The target was a DUF5069 domain-containing protein from Verrucomicrobiota, and the sequence used may be just one domain of it.

Target sequence: MIPCNVAGPLGVLHLPRLWLKVSLESVGKLAAGYPGIGKGFDQIVIDALGLNADAIRAFVKEKHPTYAEFETWVQAQPGVKLDRANIYKLNSIVLGYHHSDEVRKNILAAAGYPDTGTVTGAAVELNALDDWASFHAAVLK

The starting binder was an 81-residue, four-helix miniprotein: SISDETVETMSDAELRAVLAELRRRVKGMDAHDGAREVAAYLQKFVTDTDKMILLLKRLIKVEKDKKLRRILSLALNRAMN

Modelled complex:
């Protein structure tokens, strides 16, 4: 799974993960428990850019675009907000979001990552750790 | 019965019945496999993302076992993101 803090050439963090999840959903290969478009960072990115979730699903289902084609389509959307100030603000929100200490501890314990008290609460990093631990459990264990 | 329409009104007894079934299904699994199994089971009945998030939150509130609560917490975080 692509981490939440990865950007493509457009510079929008999370946008590659959104494309990947919706693409996997469109072909029935998205792992159980992951939404194509969820209520967290997916919705935050969609709203901040002025995109439409239904339009994203429809485009991806109909065309199965490459990531490059997806970014091109995003740039062509009426009213899309891709000015530098908006992208910077959006990326700051994504990078700055922190899980509660309870969620942080649950992710660390499940992944077998020692909690020294100084381990990050940043959602982008903890979500990636959970994704990688889930991959290892499903594929390599 | 569990559905998109019933998630909001399920009783504690109904939620505990769901938890009993989940506990059976995840027995012997690590937390990551357990979270996947919880999601796979619940997705048979609940298709709306908002309702899935609500159901998981309600199950967590009722469940006292720390191991199953952790599994449910992972499933909930994944359903958000």
């Amino acid at each position: 799974m692509i981490p939440c803090n990865v950007a493509g050439p457009l510079g929008v963090l999370h946008l590659p993960r959104l494309w990947l999840k919706v693409s996997l959903e469109s072909v029935g290969k998205l792992a159980a428990g992951y939404p194509g478009i969820g209520k967290g960072f997916d919705q935050i990115v969609i709203d901040a850019l002025g995109l439409n979730a239904d339009a994203i699903r429809a485009f991806v289902k109909e065309k199965h675009p490459t990531y490059a084609e997806f970014e091109t389509w995003v740039q062509a959307q009426p009213g899309v907000k891709l000015d530098r100030a908006n992208i910077y603000k959006l990326n700051s929100i994504v990078l700055g979001y922190h899980h509660s200490d309870e969620v942080r501890k649950n992710i660390l314990a499940a992944a077998g990552y020692p909690d020294t008290g100084t381990v990050t609460g940043a959602a982008v990093e903890l979500n990636a750790l959970d994704d990688w631990a889930s991959f290892h459990a499903a594929v390599l264990k | 019965s569990i559905s998109d329409e019933t998630v909001e009104t399920m009783s504690d007894a109904e939620l505990r019945a769901v938890l009993a079934e989940l506990r059976r299904r995840v027995k012997g699994m690590d937390a990551h496999d357990g979270a996947r199994e919880v999601a796979a089971y619940l997705q048979k009945f609940v298709t709306d993302t908002d309702k899935m998030i609500l159901l998981l939150k309600r199950l967590i509130k009722v469940e006292k076992d720390k191991k199953l609560r952790r599994i449910l917490s992972l499933a909930l975080n994944r359903a958000m993101n």

The site combined helices and loops. On the target's helices, Ile107 and Ala110 offered nonpolar surface near the polar Glu102, Asn106, Asn127 and Asp130. Its loops presented Ala32, Gly33, Tyr34, Lys39 and Gly40, and Arg17 lay near the binder's C-terminus. All structures and effects described here were computed, and none was confirmed by experiment. Each trial mutated the best design so far, called the template, and was compared with it.

## Trial 1: D50S, N77H, R78Y

Adding D50S, N77H and R78Y was predicted to make binding much weaker. Binder Asp50, in helix 3, had formed a salt bridge with target Lys39. In helix 4, Asn77 had hydrogen-bonded to target Asn127, and Arg78 had paired with target Asp130 while lying against Tyr34. The mutant could not be placed reliably on the target, so its contacts were unknown and no single mutation could be blamed. The template stayed.

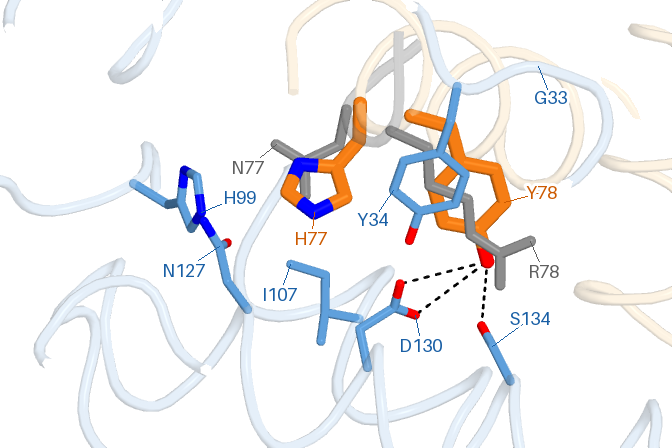
R78Y and N77H near target Tyr34, Asn127 and Asp130, with old side chains in gray, new ones in orange and target residues in blue. In every panel, a dashed line is a polar contact in that particular model; some don't hold up in repeat predictions, and the text doesn't count them.

## Trial 2: M80I

As for M80I, the binder ended up with about the same predicted affinity. Met80, in helix 4, had made a backbone-to-backbone hydrogen bond with target Gly40. Isoleucine preserved it and added another with target Lys39. Main-chain bonding probably left the side chain little to contribute, and methionine was retained.

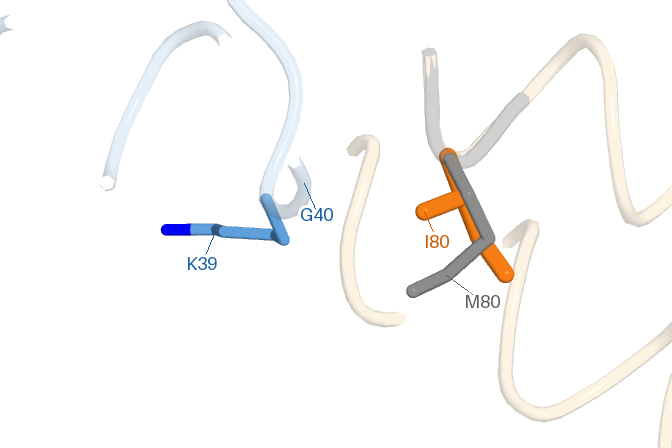
M80I beside target Lys39 and Gly40.

## Trial 3: R78Q

Following R78Q, modelled binding was essentially unaltered. Glutamine still rested against target Tyr34 and replaced the Asp130 salt bridge with hydrogen bonds to target Asp130 and Ser134. Binder His32 lost its bond to the target's Ala110 backbone, and binder Arg36 its bonds to Ser134. A neutral, flexible hydrogen-bond donor seemed able to stand in for the charge, but the mutation was not kept.

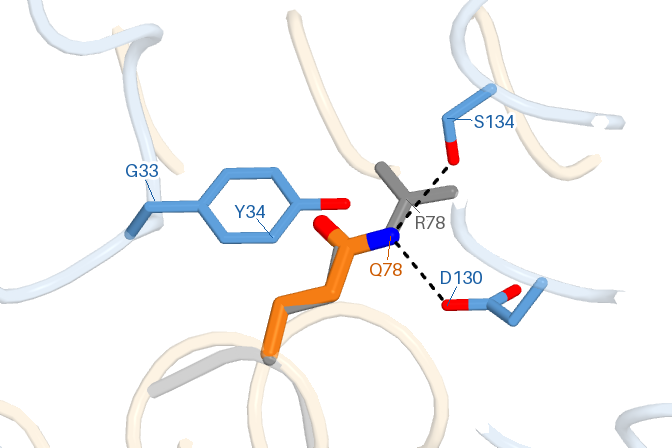
R78Q with target Tyr34, Asp130 and Ser134.

## Trial 4: A40G

Predicted affinity after A40G was maintained. Binder Ala40, in helix 2, only grazed target Ala32, and glycine did the same. The methyl group apparently added little, and the template was unchanged.

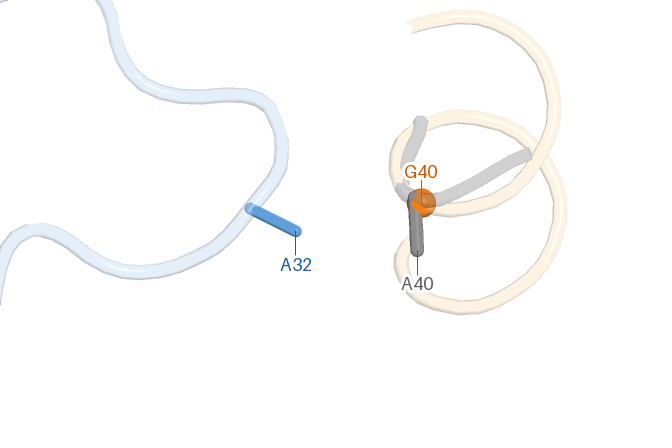
A40G next to target Ala32.

## Trial 5: D33T

D33T registered no real change from the template in predicted binding. Binder Asp33, in helix 2, had brushed target Ala137, Ala138 and Lys141, whereas threonine brushed only Ala137. Binder Arg36 also lost its bond to the target's Ser134 backbone. With no steady salt bridge to give up, the aspartate looked dispensable, though it stayed in the template.

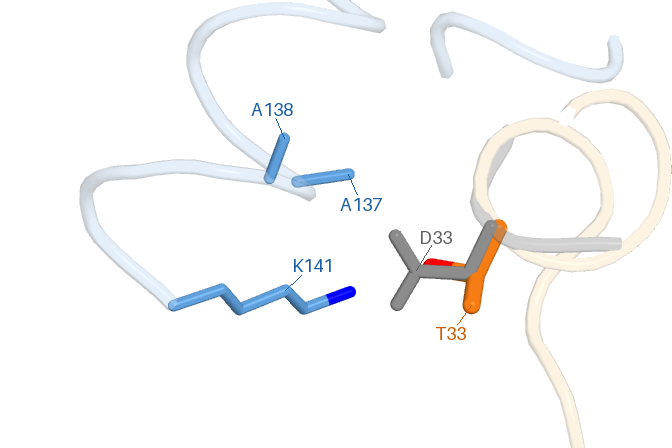
D33T near target Ala137, Ala138 and Lys141.

## Trial 6: R36T, A39V, D50Y

Put simply, R36T, A39V and D50Y made the binder stick less tightly in the prediction. In helix 2, Thr36 lacked the arginine's hydrogen bonds to target Ser134, and Val39 met target Gly33 instead of Ala32. Tyr50 lay against target Lys39 but could not form a salt bridge. Binder Gln43 also lost its hold on target Ala32 and Gly33. Either the lost polar contacts or crowding of this loop could have been responsible. The set was discarded.

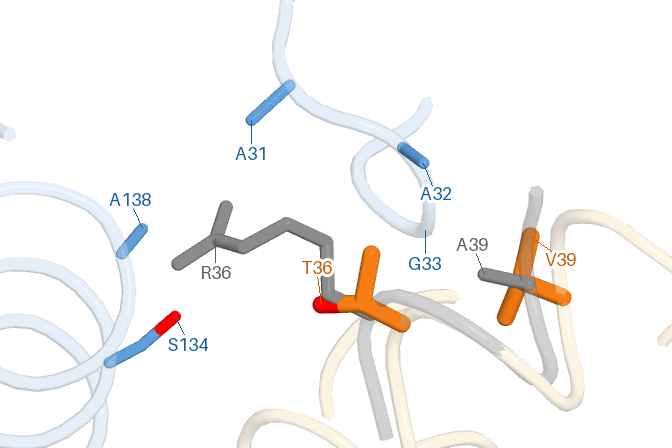
R36T and A39V near target Ala32, Gly33 and Ser134.

## Trial 7: R78Y

Adding R78Y alone was predicted to weaken binding. The ring lay against target Tyr34 and Asp130 without a salt bridge or hydrogen bond, and binder His32 lost its bond to the target's Ala110 backbone. Since glutamine had been tolerated, position 78 seemed to need a flexible side chain able to make polar bonds. The loss was smaller than in trial 1, suggesting that D50S, N77H or both had contributed there. Arginine was retained.

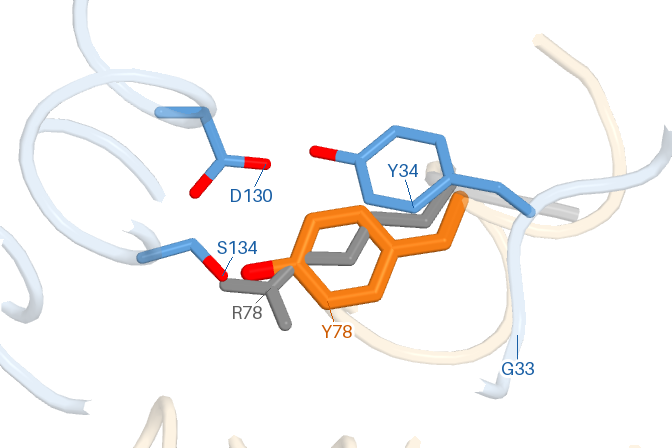
R78Y with target Tyr34, Asp130 and Ser134.

## Trial 8: A40I

As for A40I, the binder was expected to bind about as well as before. Isoleucine still only skimmed target Ala32. Binder Gln43 lost its contacts with target Ala32 and Gly33, and binder Arg36 its bond to the Ser134 backbone, at no evident cost. Position 40 thus appeared indifferent to side-chain size, and alanine stayed.

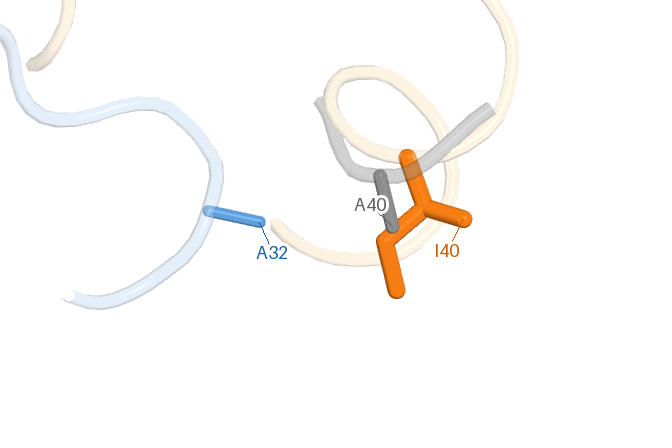
A40I next to target Ala32.

## Trial 9: N81Q

Following N81Q, predicted binding was enhanced. The binder's terminal Asn81 had bonded through its backbone to target Arg17 and Lys21, and also to the backbone of target Phe41. Glutamine, one methylene longer, showed just a hydrogen bond to Arg17. Binder Arg70 gained contact with target Ala110, while Arg36 lost its bond to the target's Ser134 backbone. These contacts did not clearly explain the gain. N81Q entered the template.

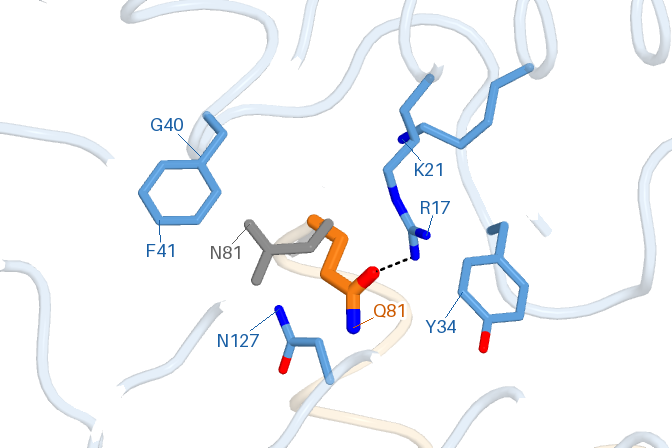
N81Q among target Arg17, Lys21, Tyr34 and Phe41.

## Trial 10: R69G

Computed affinity after R69G held level with the template. Binder Arg69, in helix 4, had formed a salt bridge with target Glu102, and glycine made no lasting contact. The pair may have contributed little because water competes well for exposed charges. The mutation was not carried forward.

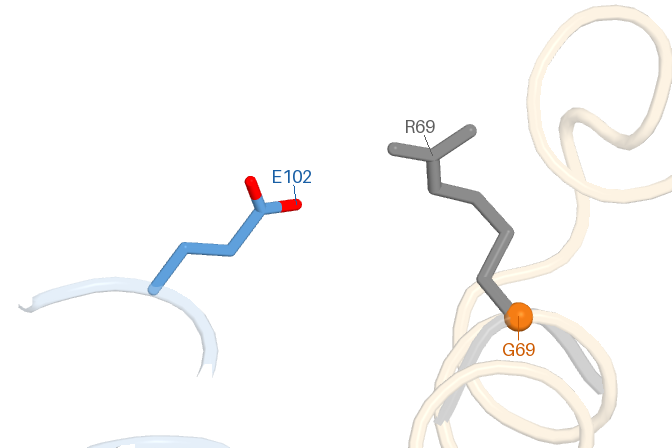
R69G near target Glu102.

## Trial 11: E14D

E14D amounted to no change in predicted binding. Neither acid at this helix 1 position engaged the target, so the shorter side chain had no contact to disturb. The template stayed.

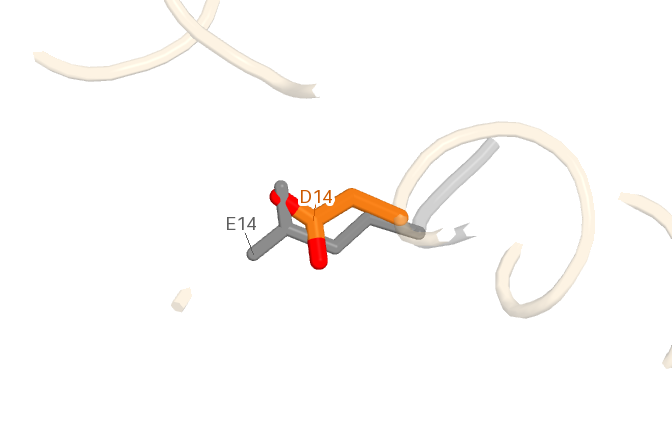
E14D, with no target residue close enough to be drawn.

## Trial 12: H32Q, L74H, N77D

In short, H32Q, L74H and N77D loosened the binder's predicted grip. In helix 2, Gln32 kept the histidine's bond to target Asp130 and its contacts with Ala110 and Ala133, but met Ala137 instead of Ser134. In helix 4, Leu74 had covered target Ile107 and Ala110, whereas histidine left Ala110 and bonded to Asp130. Asp77 touched target Val103 but lost the bonds that asparagine made in this template to His99 and Asn127.

Placing a polar ring on a nonpolar patch and an acid near target Asp130 were both plausible costs, though neither was isolated. The set was dropped.

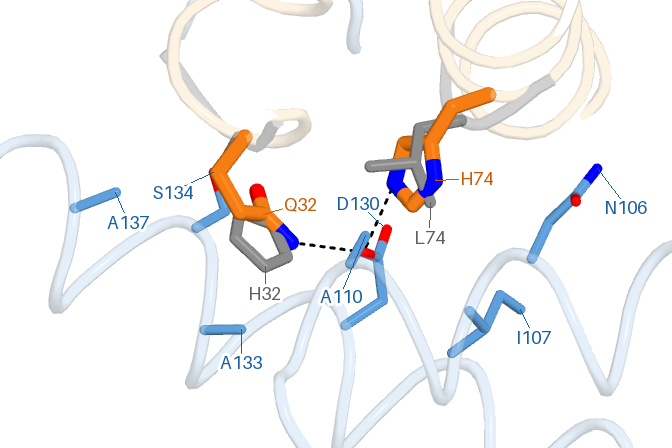
H32Q and L74H near target Ile107, Ala110, Asp130 and Ala133.

## Trial 13: S73Y

Adding S73Y was predicted to make binding tighter. Binder Ser73, in helix 4, had touched and hydrogen-bonded to target Asn106. Tyrosine gave up the bond but spread across target Glu102 and Asn106, and binder Asn77 gained contact with target Val103. The broader coverage probably outweighed the lost bond, as well as the loss of binder Arg36's bond to target Ser134 and Arg69's salt bridge with Glu102. S73Y joined the template.

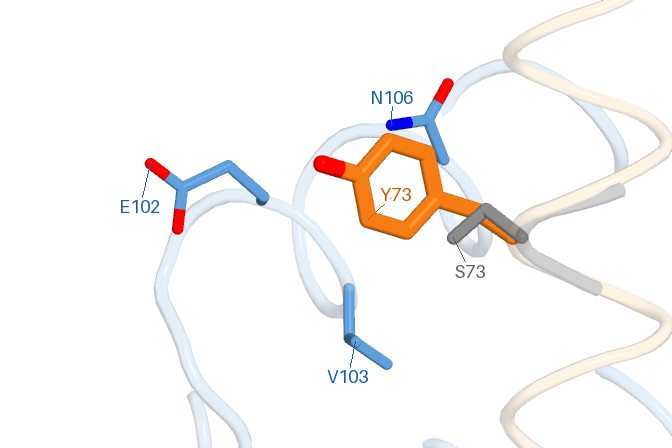
S73Y with target Glu102, Val103 and Asn106.

## Trial 14: L22F, D33T, R36T

As for L22F, D33T and R36T, the binder ended up binding better in the prediction. Position 22, in helix 1, had no steady target contact before or after. Positions 33 and 36 remained marginal, near target Ala137 and Ala32 respectively. Unlike in trial 6, Arg36 had no bonds left to lose.

Elsewhere, binder His32 regained a bond to target Asp130, Thr49 met target Lys39, and Arg78 exchanged its salt bridge for a bond to the target's Ala32 backbone. The benefit may have been indirect and could not be assigned to one mutation. All three were kept.

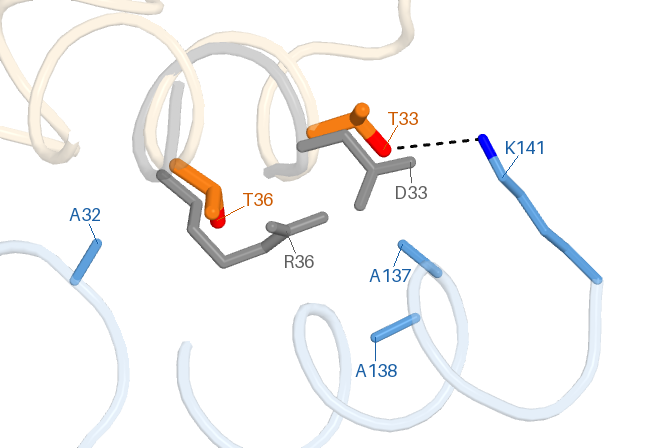
D33T and R36T near target Ala32, Ala137 and Ala138.

## Trial 15: H32L, N77L, Q81Y

Following H32L, N77L and Q81Y, modelled binding was reduced. Leu32 still covered target Ala110 and Ala133 but could not bond to Asp130. Leu77 traded hydrogen bonds with target His99 and Asn127 for contact with Ile107 and Asp130. Tyr81 lay against target Gly40, Phe41, His99 and Asn127 and bonded through its backbone to Arg17 and Lys21, where glutamine had engaged Arg17 and Tyr34. The added surface may not have repaid leaving polar target groups without partners. The template stayed.

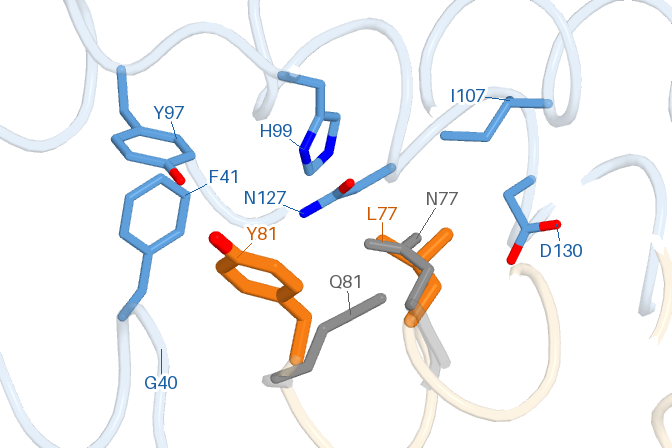
Q81Y and N77L near target Phe41, His99, Asn127 and Asp130.

## Trial 16: Q43I, R70A, A79R

Predicted affinity after Q43I, R70A and A79R decreased sharply. In helix 2, Ile43 lost the glutamine's contact with target Ala32 and its bond to the Gly33 backbone. In helix 4, Arg70 had bonded to target Asn106 and stretched over Ala109 and Ala110, whereas alanine scarcely reached Asn106. Arg79 pressed against target Gly33 and Pro35, and its backbone bond moved from Gly33 to Lys39.

Binder Ala39, Tyr73 and Leu74 also lost contact with target Ala32, Asn106 and Ile107, respectively. The set seemed to disturb both the loop and the helical patch, and it was not kept.

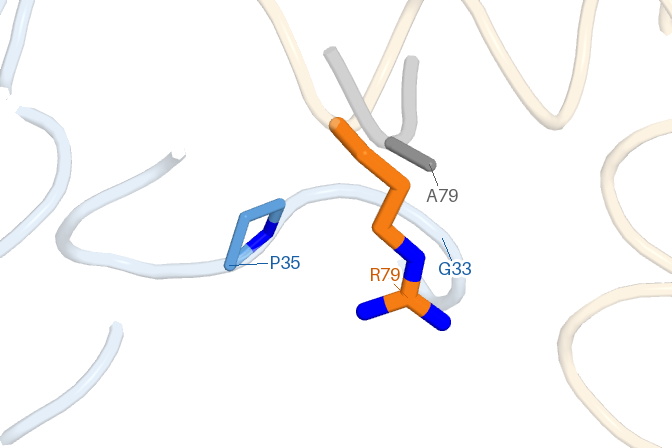
A79R beside target Gly33 and Pro35.

## The final design and what the target favored

The best design came from trial 14 and carried L22F, D33T, R36T, S73Y and N81Q. It was predicted to bind far better than the start, with a confidently modelled interface.

Final sequence: SISDETVETMSDAELRAVLAEFRRRVKGMDAHTGATEVAAYLQKFVTDTDKMILLLKRLIKVEKDKKLRRILYLALNRAMQ

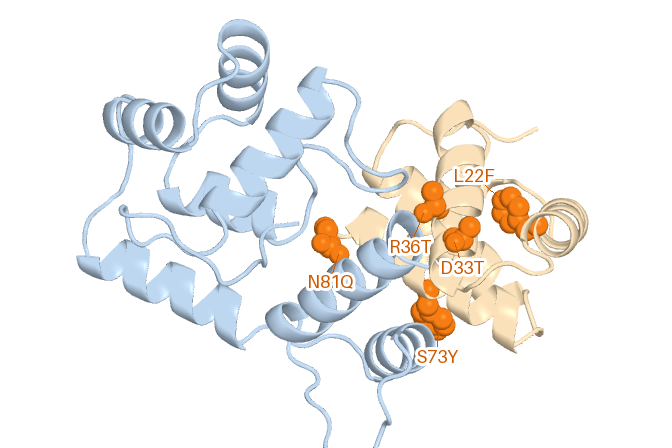
The final complex, with the target in pale blue, the binder in pale orange and side chains that differ from the start as orange spheres.

The predictions favored an interface carried mainly by binder helix 4. Single mutations supported tyrosine at 73, spread over target Glu102, Val103 and Asn106, and glutamine at 81, beside target Arg17. They also supported a flexible polar residue at 78, either arginine or glutamine, next to target Tyr34.

Evidence from combined mutations was less specific. It favored keeping a long arginine at 70, a nonpolar leucine at 74 against target Ile107 and Ala110, and hydrogen-bonding His32 and Asn77 facing target Asp130, His99 and Asn127. Along the target's loops, it favored an acid at 50 for Lys39, small residues at 39 and 79, and glutamine at 43. Binder positions 14, 33, 40, 69 and 80 tolerated the substitutions tried.

The clearest thing to avoid was tyrosine at 78. More tentatively, the predictions disfavored stripping hydrogen-bonding groups from 32 and 77, making 74 polar, shortening 70, and adding bulk against target Gly33.